# Fitting a nanobody to a histidine kinase's helices

How can a binder cover exposed hydrophobic side chains while accommodating the acids and arginines around them? That is the problem at this helical site on a signal transduction histidine kinase dimerisation/phosphoacceptor domain-containing protein from unclassified Acidobacteriota.

Target: MKPSKQIVKNTLAEERSEQPEDPVRQLCHEISGPLTSILVHCDLLLENASAPDARQRLVAIQGEALRISRSLRAASQN

Starting nanobody: QVQLQESGGGLVMTGGSLRLSCAVSGRTDDLLFMAWFRQAPGKEREFVSGMRVFSGRTYSADSVKDRFTISRDKTKNTVYLQMNSLKPEDTAVYYCAANDKPSPYIRIRPGDYNYWGQGTQVTVSS

Backbone model:
């Protein structure tokens, strides 16, 4: 027996008003920390990397991490 | 977009000190490089000091490396240039700049930066 539309609506509204409500926003926030860590490590490695191949791969990784970060910010703001 | 606003310029005697501030606003979490440039009358804009934003590693032009220090306060979204032992040759308009594109190299050319402040005048008198 499924709950009535009114009961389901009230339950969802209470959860949304009392706690971090949007699962997408929560996931985006949880991923933002690891992405920042990747960006920090890319900077640290670029400071000391001497091999041109390694530098170019670090630049590529940094670029992709930034692209993901921008997508997460866009998703979490809506 | 990113907006940069410099402050702290002024008149100072040779040997004196100044601290410039650059307030950074907008979408600032994409920035990879931040720097100070300067332009004296009749000359091209030249690199002064810069930093890799995520690691905090800093770089300075040889002419200022023992006298000027770039730093950043993350909580205020502000970048600073501490200028010590000022010389008349340091007289210029100082610009804050930022960049959000990955590079394997330090960004020292004005064309490498896509966000600019309006500039603040520093005048060092004899």
């Amino acid at each position: 027996m499924k709950p009535s539309k009114q009961i389901v609506k009230n339950t969802l509204a209470e959860e949304r008003s009392e706690q971090p409500e949007d699962p997408v926003r929560q996931l985006c926030h949880e991923i933002s920390g690891p992405l920042t860590s990747i960006l920090v490590h890319c900077d640290l490695l670029l400071e000391n990397a001497s091999a041109p191949d390694a530098r170019q791969r670090l630049v590529a990784i940094q670029g992709e991490a930034l692209r993901i970060s921008r997508s997460l910010r866009a998703a979490s703001q809506n | 977009q990113v907006q940069l606003q410099e402050s702290g310029g002024g008149l100072v005697m040779t040997g004196g000190s100044l601290r410039l501030s650059c307030a950074v606003s907008g979408r600032t979490d994409d920035l990879l490089f931040m720097a100070w440039f300067r332009q004296a009358p009749g000359k091209e804009r030249e690199f002064v000091s810069g930093m890799r934003v995520f690691s905090g590693r800093t770089y300075s032009a040889d002419s200022v490396k023992d006298r000027f220090t770039i730093s950043r306060d993350k909580t205020k979204n502000t970048v600073y240039l501490q200028m010590n032992s000022l010389k008349p040759e340091d007289t210029a308009v100082y610009y804050c700049a930022a960049n959000d594109k990955p590079s394997p190299y330090i960004r020292i050319r004005p064309g490498d930066y896509n966000y600019w402040g309006q500039g603040t005048q520093v005048t060092v008198s004899s």

All structures and binding outcomes here are computer predictions, not measurements. Each mutant is made from, and compared with, the best design so far. Numbering is sequential along each chain, and substitutions are always in the nanobody, whose binding loops are CDR1, CDR2 and CDR3.

## Leu32→Met and Val53→Ala

Q: Leu32 in CDR1 rests against target Gln62 and Leu66, while Val53 in CDR2 grazes target Asp43. What do methionine and alanine do?

A: Computed binding goes up, and both are kept. The contacts are unchanged, so they do not explain the gain.

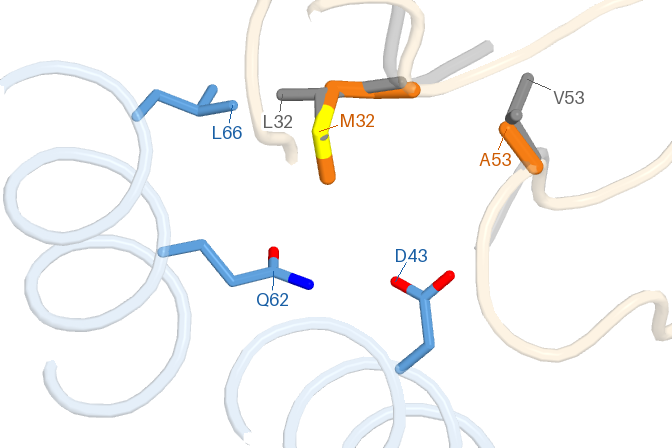
Leu32→Met and Val53→Ala (old side chains gray, new orange) with target Asp43, Gln62 and Leu66 (blue). The close-ups each come from a single predicted structure, whose polar contacts are dashed; the text counts only contacts that most of the models share.

## Arg57→His and Pro102→Asn

Q: Arg57 in CDR2 touches target Glu47, and Pro102 in CDR3 covers target Val59, Gln62 and Leu66. How do histidine and asparagine compare?

A: The mutant scores far below the best design so far and has no reliable pose. Polar asparagine may suit that largely hydrophobic patch poorly, though either substitution could be responsible.

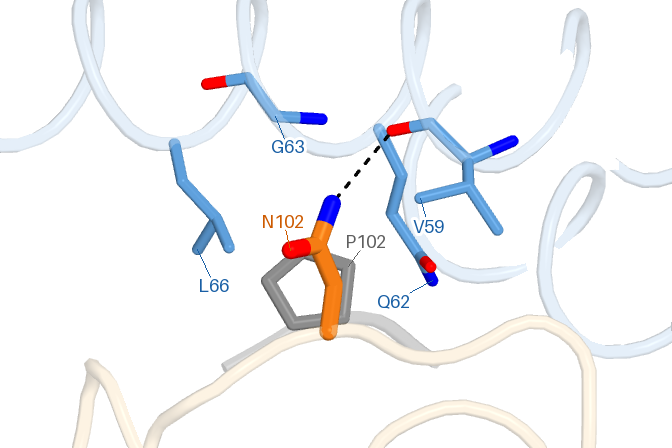
Pro102→Asn with target Val59, Gln62 and Leu66.

## Phe54→Val

Q: Phe54 in CDR2 lies across target Thr36, Leu39, Val40 and Asp43, with a backbone hydrogen bond to Asp43. What happens with valine?

A: Computed binding goes down sharply, leaving no dependable placement. Valine is hydrophobic but probably too short to cover what the ring does.

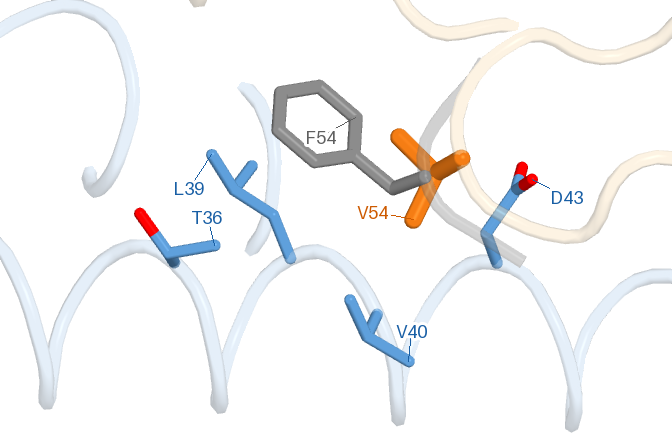
Phe54→Val with target Thr36, Leu39, Val40 and Asp43.

## Asp29→Tyr and Arg52→Thr

Q: Asp29 in CDR1 and Arg52 in CDR2 form salt bridges with target Arg73 and Asp43, respectively. What if they become tyrosine and threonine?

A: The pair is predicted to be damaging. Tyr29 leans on Arg73, Thr52 hardly reaches Asp43, and binder Arg27 loses contact with Arg73. Losing one or both bridges is the likely cost.

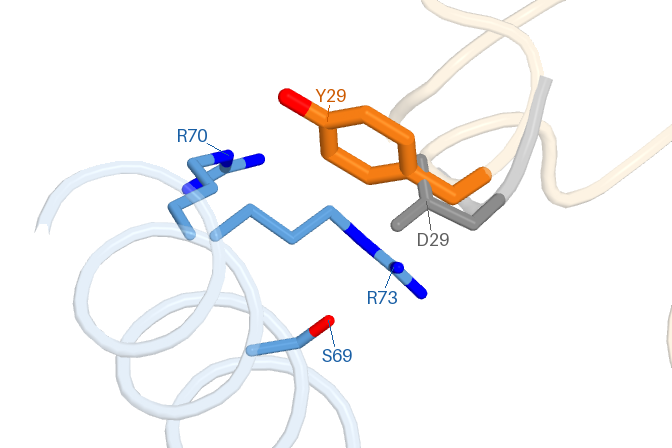
Asp29→Tyr with target Ser69, Arg70 and Arg73.

## Pro104→Leu and Tyr105→Trp

Q: In CDR3, Pro104 touches target Val59 and Arg55, with a backbone hydrogen bond to the arginine, which Tyr105 also contacts. How do leucine and tryptophan fare?

A: They score far below the best design so far, and the pose is uncertain. Extra bulk, or losing proline's backbone constraint, may distort the loop.

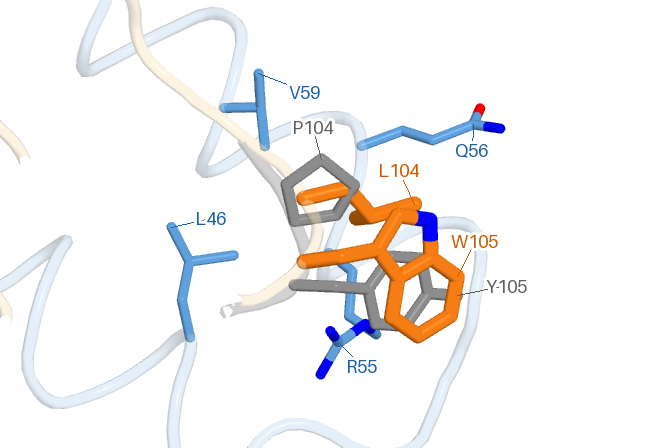
Pro104→Leu and Tyr105→Trp with target Arg55 and Val59.

## Met32→His and Arg52→Tyr

Q: Met32 meets target Gln62 and Leu66, and Arg52 pairs with target Asp43. What follows from histidine and tyrosine?

A: Computed binding goes far down, with no trustworthy pose. Histidine is more polar than methionine and tyrosine cannot form the salt bridge; either could matter.

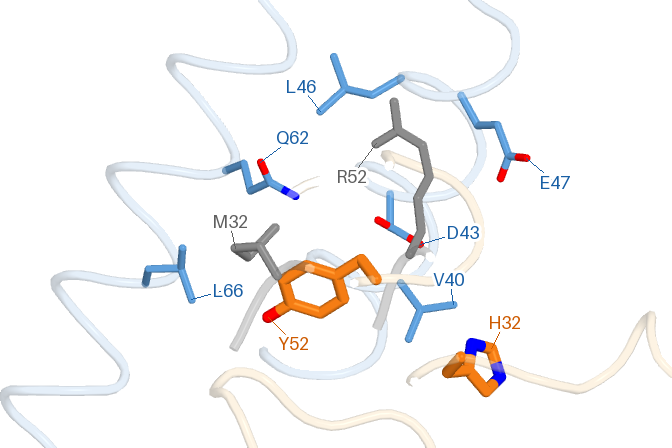
Met32→His and Arg52→Tyr with target Asp43, Gln62 and Leu66.

## Pro102→Tyr and Pro104→Arg

Q: Between them, these prolines contact target Arg55, Val59, Gln62 and Leu66. What do tyrosine and arginine do?

A: They are predicted to be highly damaging, and the nanobody cannot be placed reliably. The loop may lose its shape, and Arg104 might repel target Arg55.

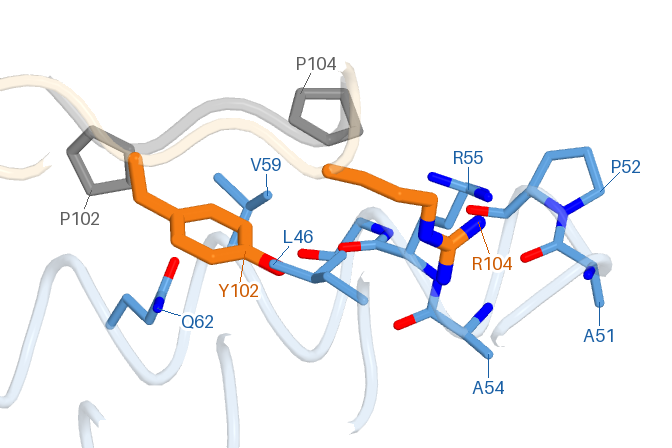
Pro102→Tyr and Pro104→Arg, overlaid on the earlier design's pose, with target Arg55, Val59 and Gln62.

## Arg27→Val and Asn99→Asp

Q: Arg27 in CDR1 sits against target Arg73, while Asn99 in CDR3 has no consistent target contact. How do valine and aspartate compare?

A: This mutant scores above the best design so far and replaces it. Val27 just brushes Arg73, and Asp99 has no regular target partner. Relieving repulsion between the arginines is a plausible reason, though neither substitution is tested alone.

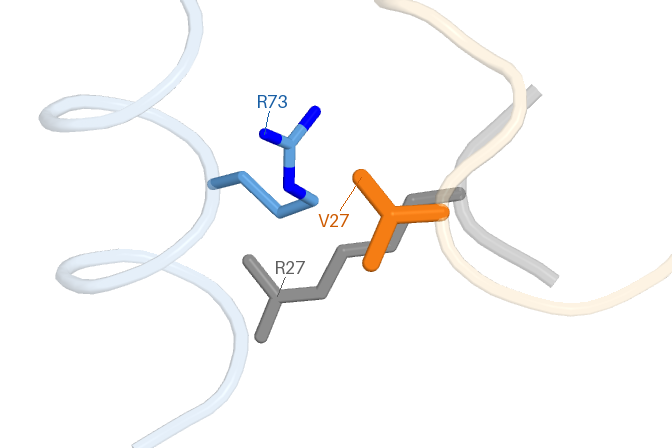
Arg27→Val with target Arg73.

## Pro102→Tyr and Pro104→Thr

Q: The prolines still cover target Arg55, Val59, Gln62 and Leu66. What if tyrosine at 102 comes with threonine at 104?

A: Computed binding again goes down steeply, without a credible pose. Threonine is neutral, so repulsion cannot explain both results; tyrosine's bulk or the loss of the prolines could.

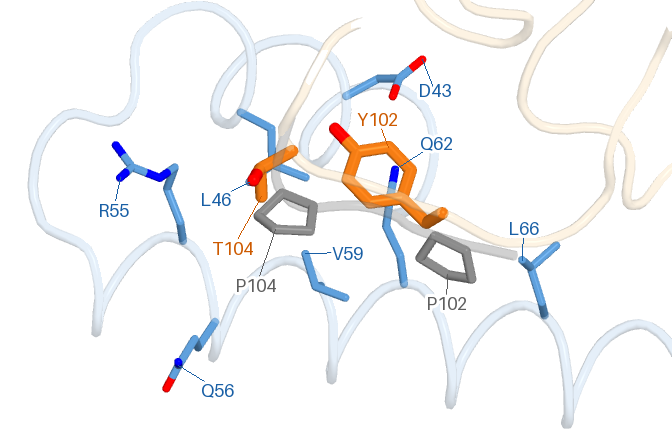
Pro102→Tyr and Pro104→Thr with target Arg55, Val59, Gln62 and Leu66.

## Asp30→Met and Pro102→Ser

Q: Asp30 in CDR1 forms salt bridges with target Arg70 and Arg73, and Pro102 rests on target Val59, Gln62 and Leu66. What happens with methionine and serine?

A: The pair is predicted to be severely damaging, and its contacts are unresolved. Lost charge pairing, lost proline packing or both may be responsible.

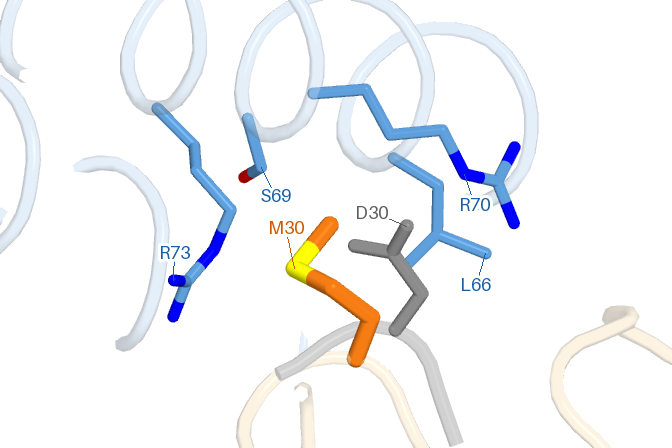
Asp30→Met with target Leu66, Arg70 and Arg73.

## Phe54→Ile and Ser55→Thr

Q: Phe54 covers target Thr36, Leu39 and Val40. Ser55 touches target Asp43 and Leu44 and hydrogen-bonds to Glu47, and both make backbone hydrogen bonds to Asp43. How do isoleucine and threonine fare?

A: They score far below the best design so far, with no reliable placement. Both branch near the backbone, which might disturb those bonds, and the aromatic ring is gone.

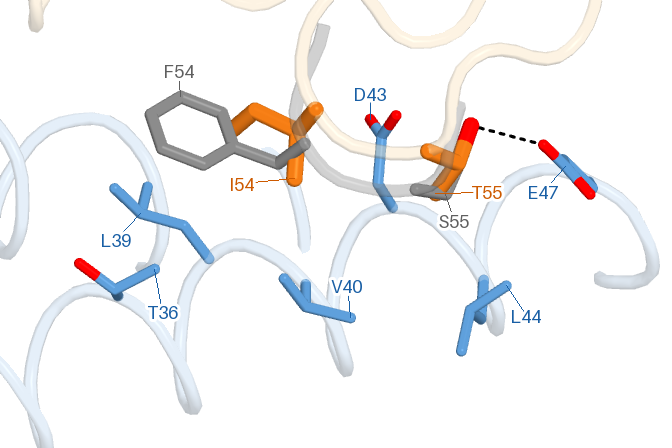
Phe54→Ile and Ser55→Thr with target Leu39, Val40, Asp43 and Glu47.

## Met32→His and Phe54→Val

Q: Met32 contacts target Gln62 and Leu66, and Phe54 contacts target Thr36, Leu39, Val40 and Asp43. What do histidine and valine do together?

A: Computed binding goes far down, and the pose is uncertain. Phe54→Val has a similar effect alone, so this says little about histidine.

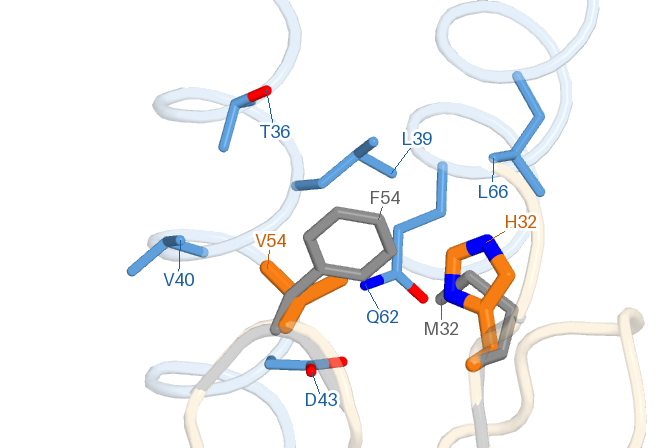
Met32→His and Phe54→Val, overlaid on the earlier design's pose, with target Leu39, Val40, Gln62 and Leu66.

## Asn114→Asp

Q: Asn114 in CDR3 makes no lasting contact with the target. Does aspartate change anything?

A: It is predicted to be tolerated, scoring about the same, and is not kept. Asp114 also lacks a steady target partner, which probably explains this.

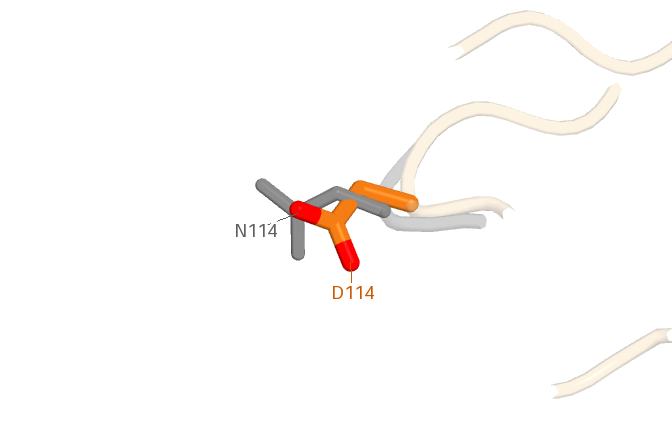
Asn114→Asp, with no target residue near enough to draw.

## Arg57→Ile and Asp100→Asn

Q: Arg57 now forms a salt bridge with target Glu47, and Asp100 in CDR3 skims target Leu66 and Arg70. What comes of isoleucine and asparagine?

A: Computed binding stays about level, and neither is kept. Ile57 touches Glu47, Asn100 makes a backbone hydrogen bond to Arg70, and binder Ser55 gains a hydrogen bond to target Asp43. Meanwhile binder Asp30 loses its bridge to target Arg73, and binder Arg52 nears the like-charged target Arg55. Gains and losses may cancel.

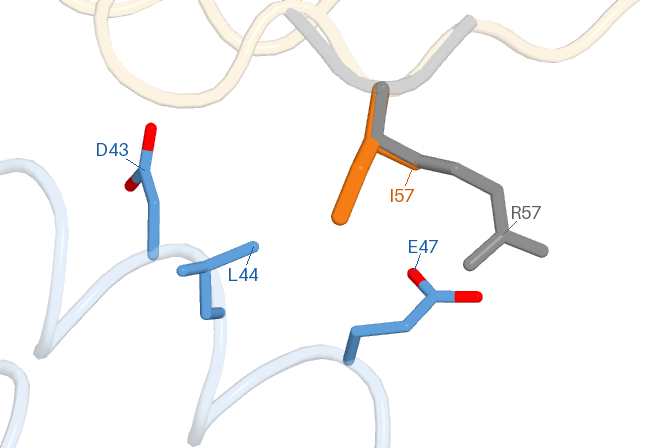
Arg57→Ile with target Asp43, Leu44 and Glu47.

## Arg57→Gly

Q: Arg57 lies against target Glu47 and pairs with its charge. What happens with glycine?

A: The substitution is predicted to be advantageous and is carried forward. Gly57 scarcely meets Glu47, but binder Arg52 now rests against that glutamate. Glycine may give the loop room or flexibility that isoleucine does not.

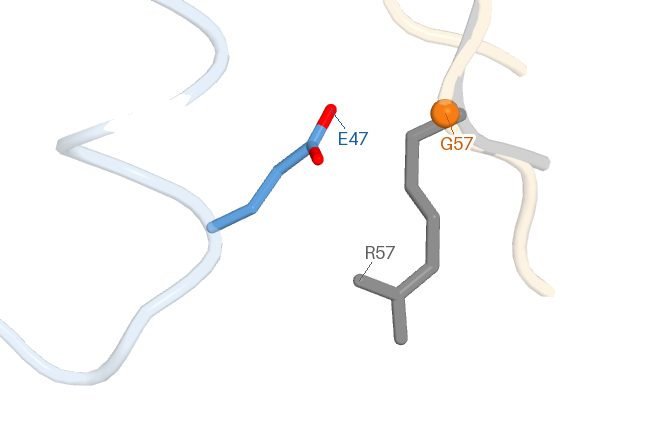
Arg57→Gly with target Glu47.

## Asp29→Lys and Arg52→Asn

Q: Asp29 now only grazes target Arg73, while Arg52 bridges to target Asp43 and touches Glu47. How do lysine and asparagine compare?

A: The mutant scores far below the best design so far and lacks a dependable pose. Asparagine cannot keep the salt bridge, and lysine may repel Arg73.

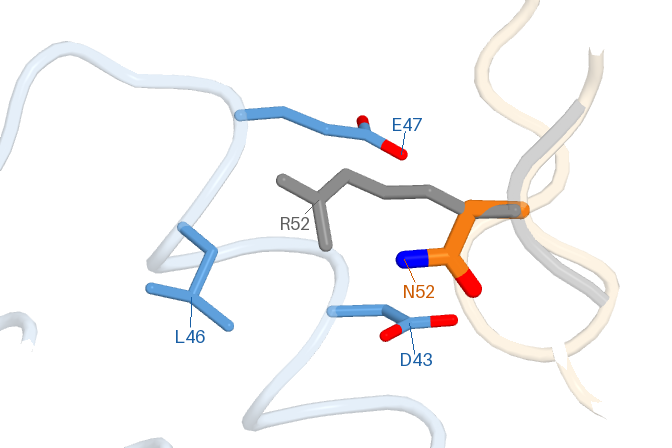
Arg52→Asn, overlaid on the earlier design's pose, with target Asp43, Leu46 and Glu47.

## Met32→Tyr

Q: Met32 nestles against target Gln62 and Leu66. What does tyrosine do there?

A: Computed binding goes down sharply. Tyr32 keeps both partners, but other contacts shift. Binder Phe54 leaves target Thr36 and settles against Asp43 and Leu66. Binder Val27 and Pro102 lose target Arg73 and Gln62, respectively, while binder Asp30 gains packing against target Arg70. The rigid ring probably displaces its neighbours.

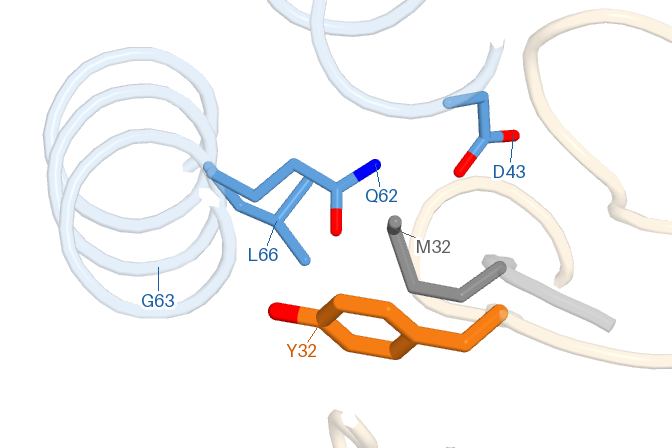
Met32→Tyr with target Asp43, Gln62, Gly63 and Leu66.

## The best design and what the target wants

The overall best design carries Arg27→Val, Leu32→Met, Val53→Ala, Arg57→Gly and Asn99→Asp. It scores far above the start, with a confidently predicted interface.

Final nanobody: QVQLQESGGGLVMTGGSLRLSCAVSGVTDDLMFMAWFRQAPGKEREFVSGMRAFSGGTYSADSVKDRFTISRDKTKNTVYLQMNSLKPEDTAVYYCAADDKPSPYIRIRPGDYNYWGQGTQVTVSS

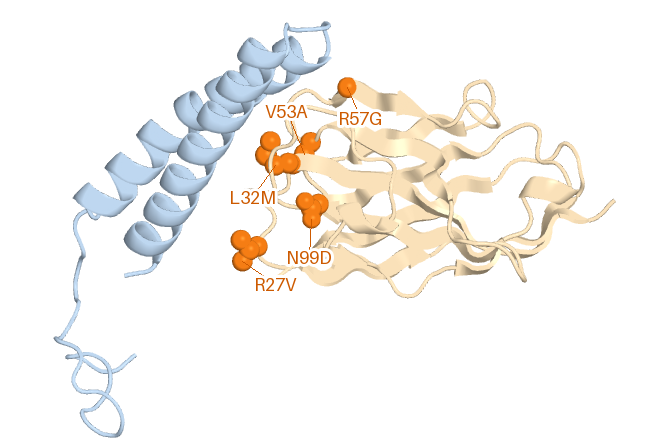
The final complex, with the target pale blue, the binder pale orange and side chains that differ from the start as orange spheres.

The predictions favor closely fitted hydrophobic side chains. These are phenylalanine at binder position 54, over target Thr36, Leu39 and Val40, and flexible methionine at 32, against target Gln62 and Leu66. They also favor keeping Pro102, Pro104 and Tyr105 along the target stretch from Arg55 to Leu66, although these are only changed in double mutants.

With the same caveat, the favored polar partners are Arg52 for target Asp43, small hydrogen-bonding Ser55 for target Asp43 and Glu47, and Asp30 for target Arg70. Not every salt bridge is worth keeping, since glycine scores above arginine at 57.

The predictions argue against valine at 54 and tyrosine at 32 and, more tentatively, against replacing those prolines, neutralizing Arg52 or placing positive charge near target Arg73.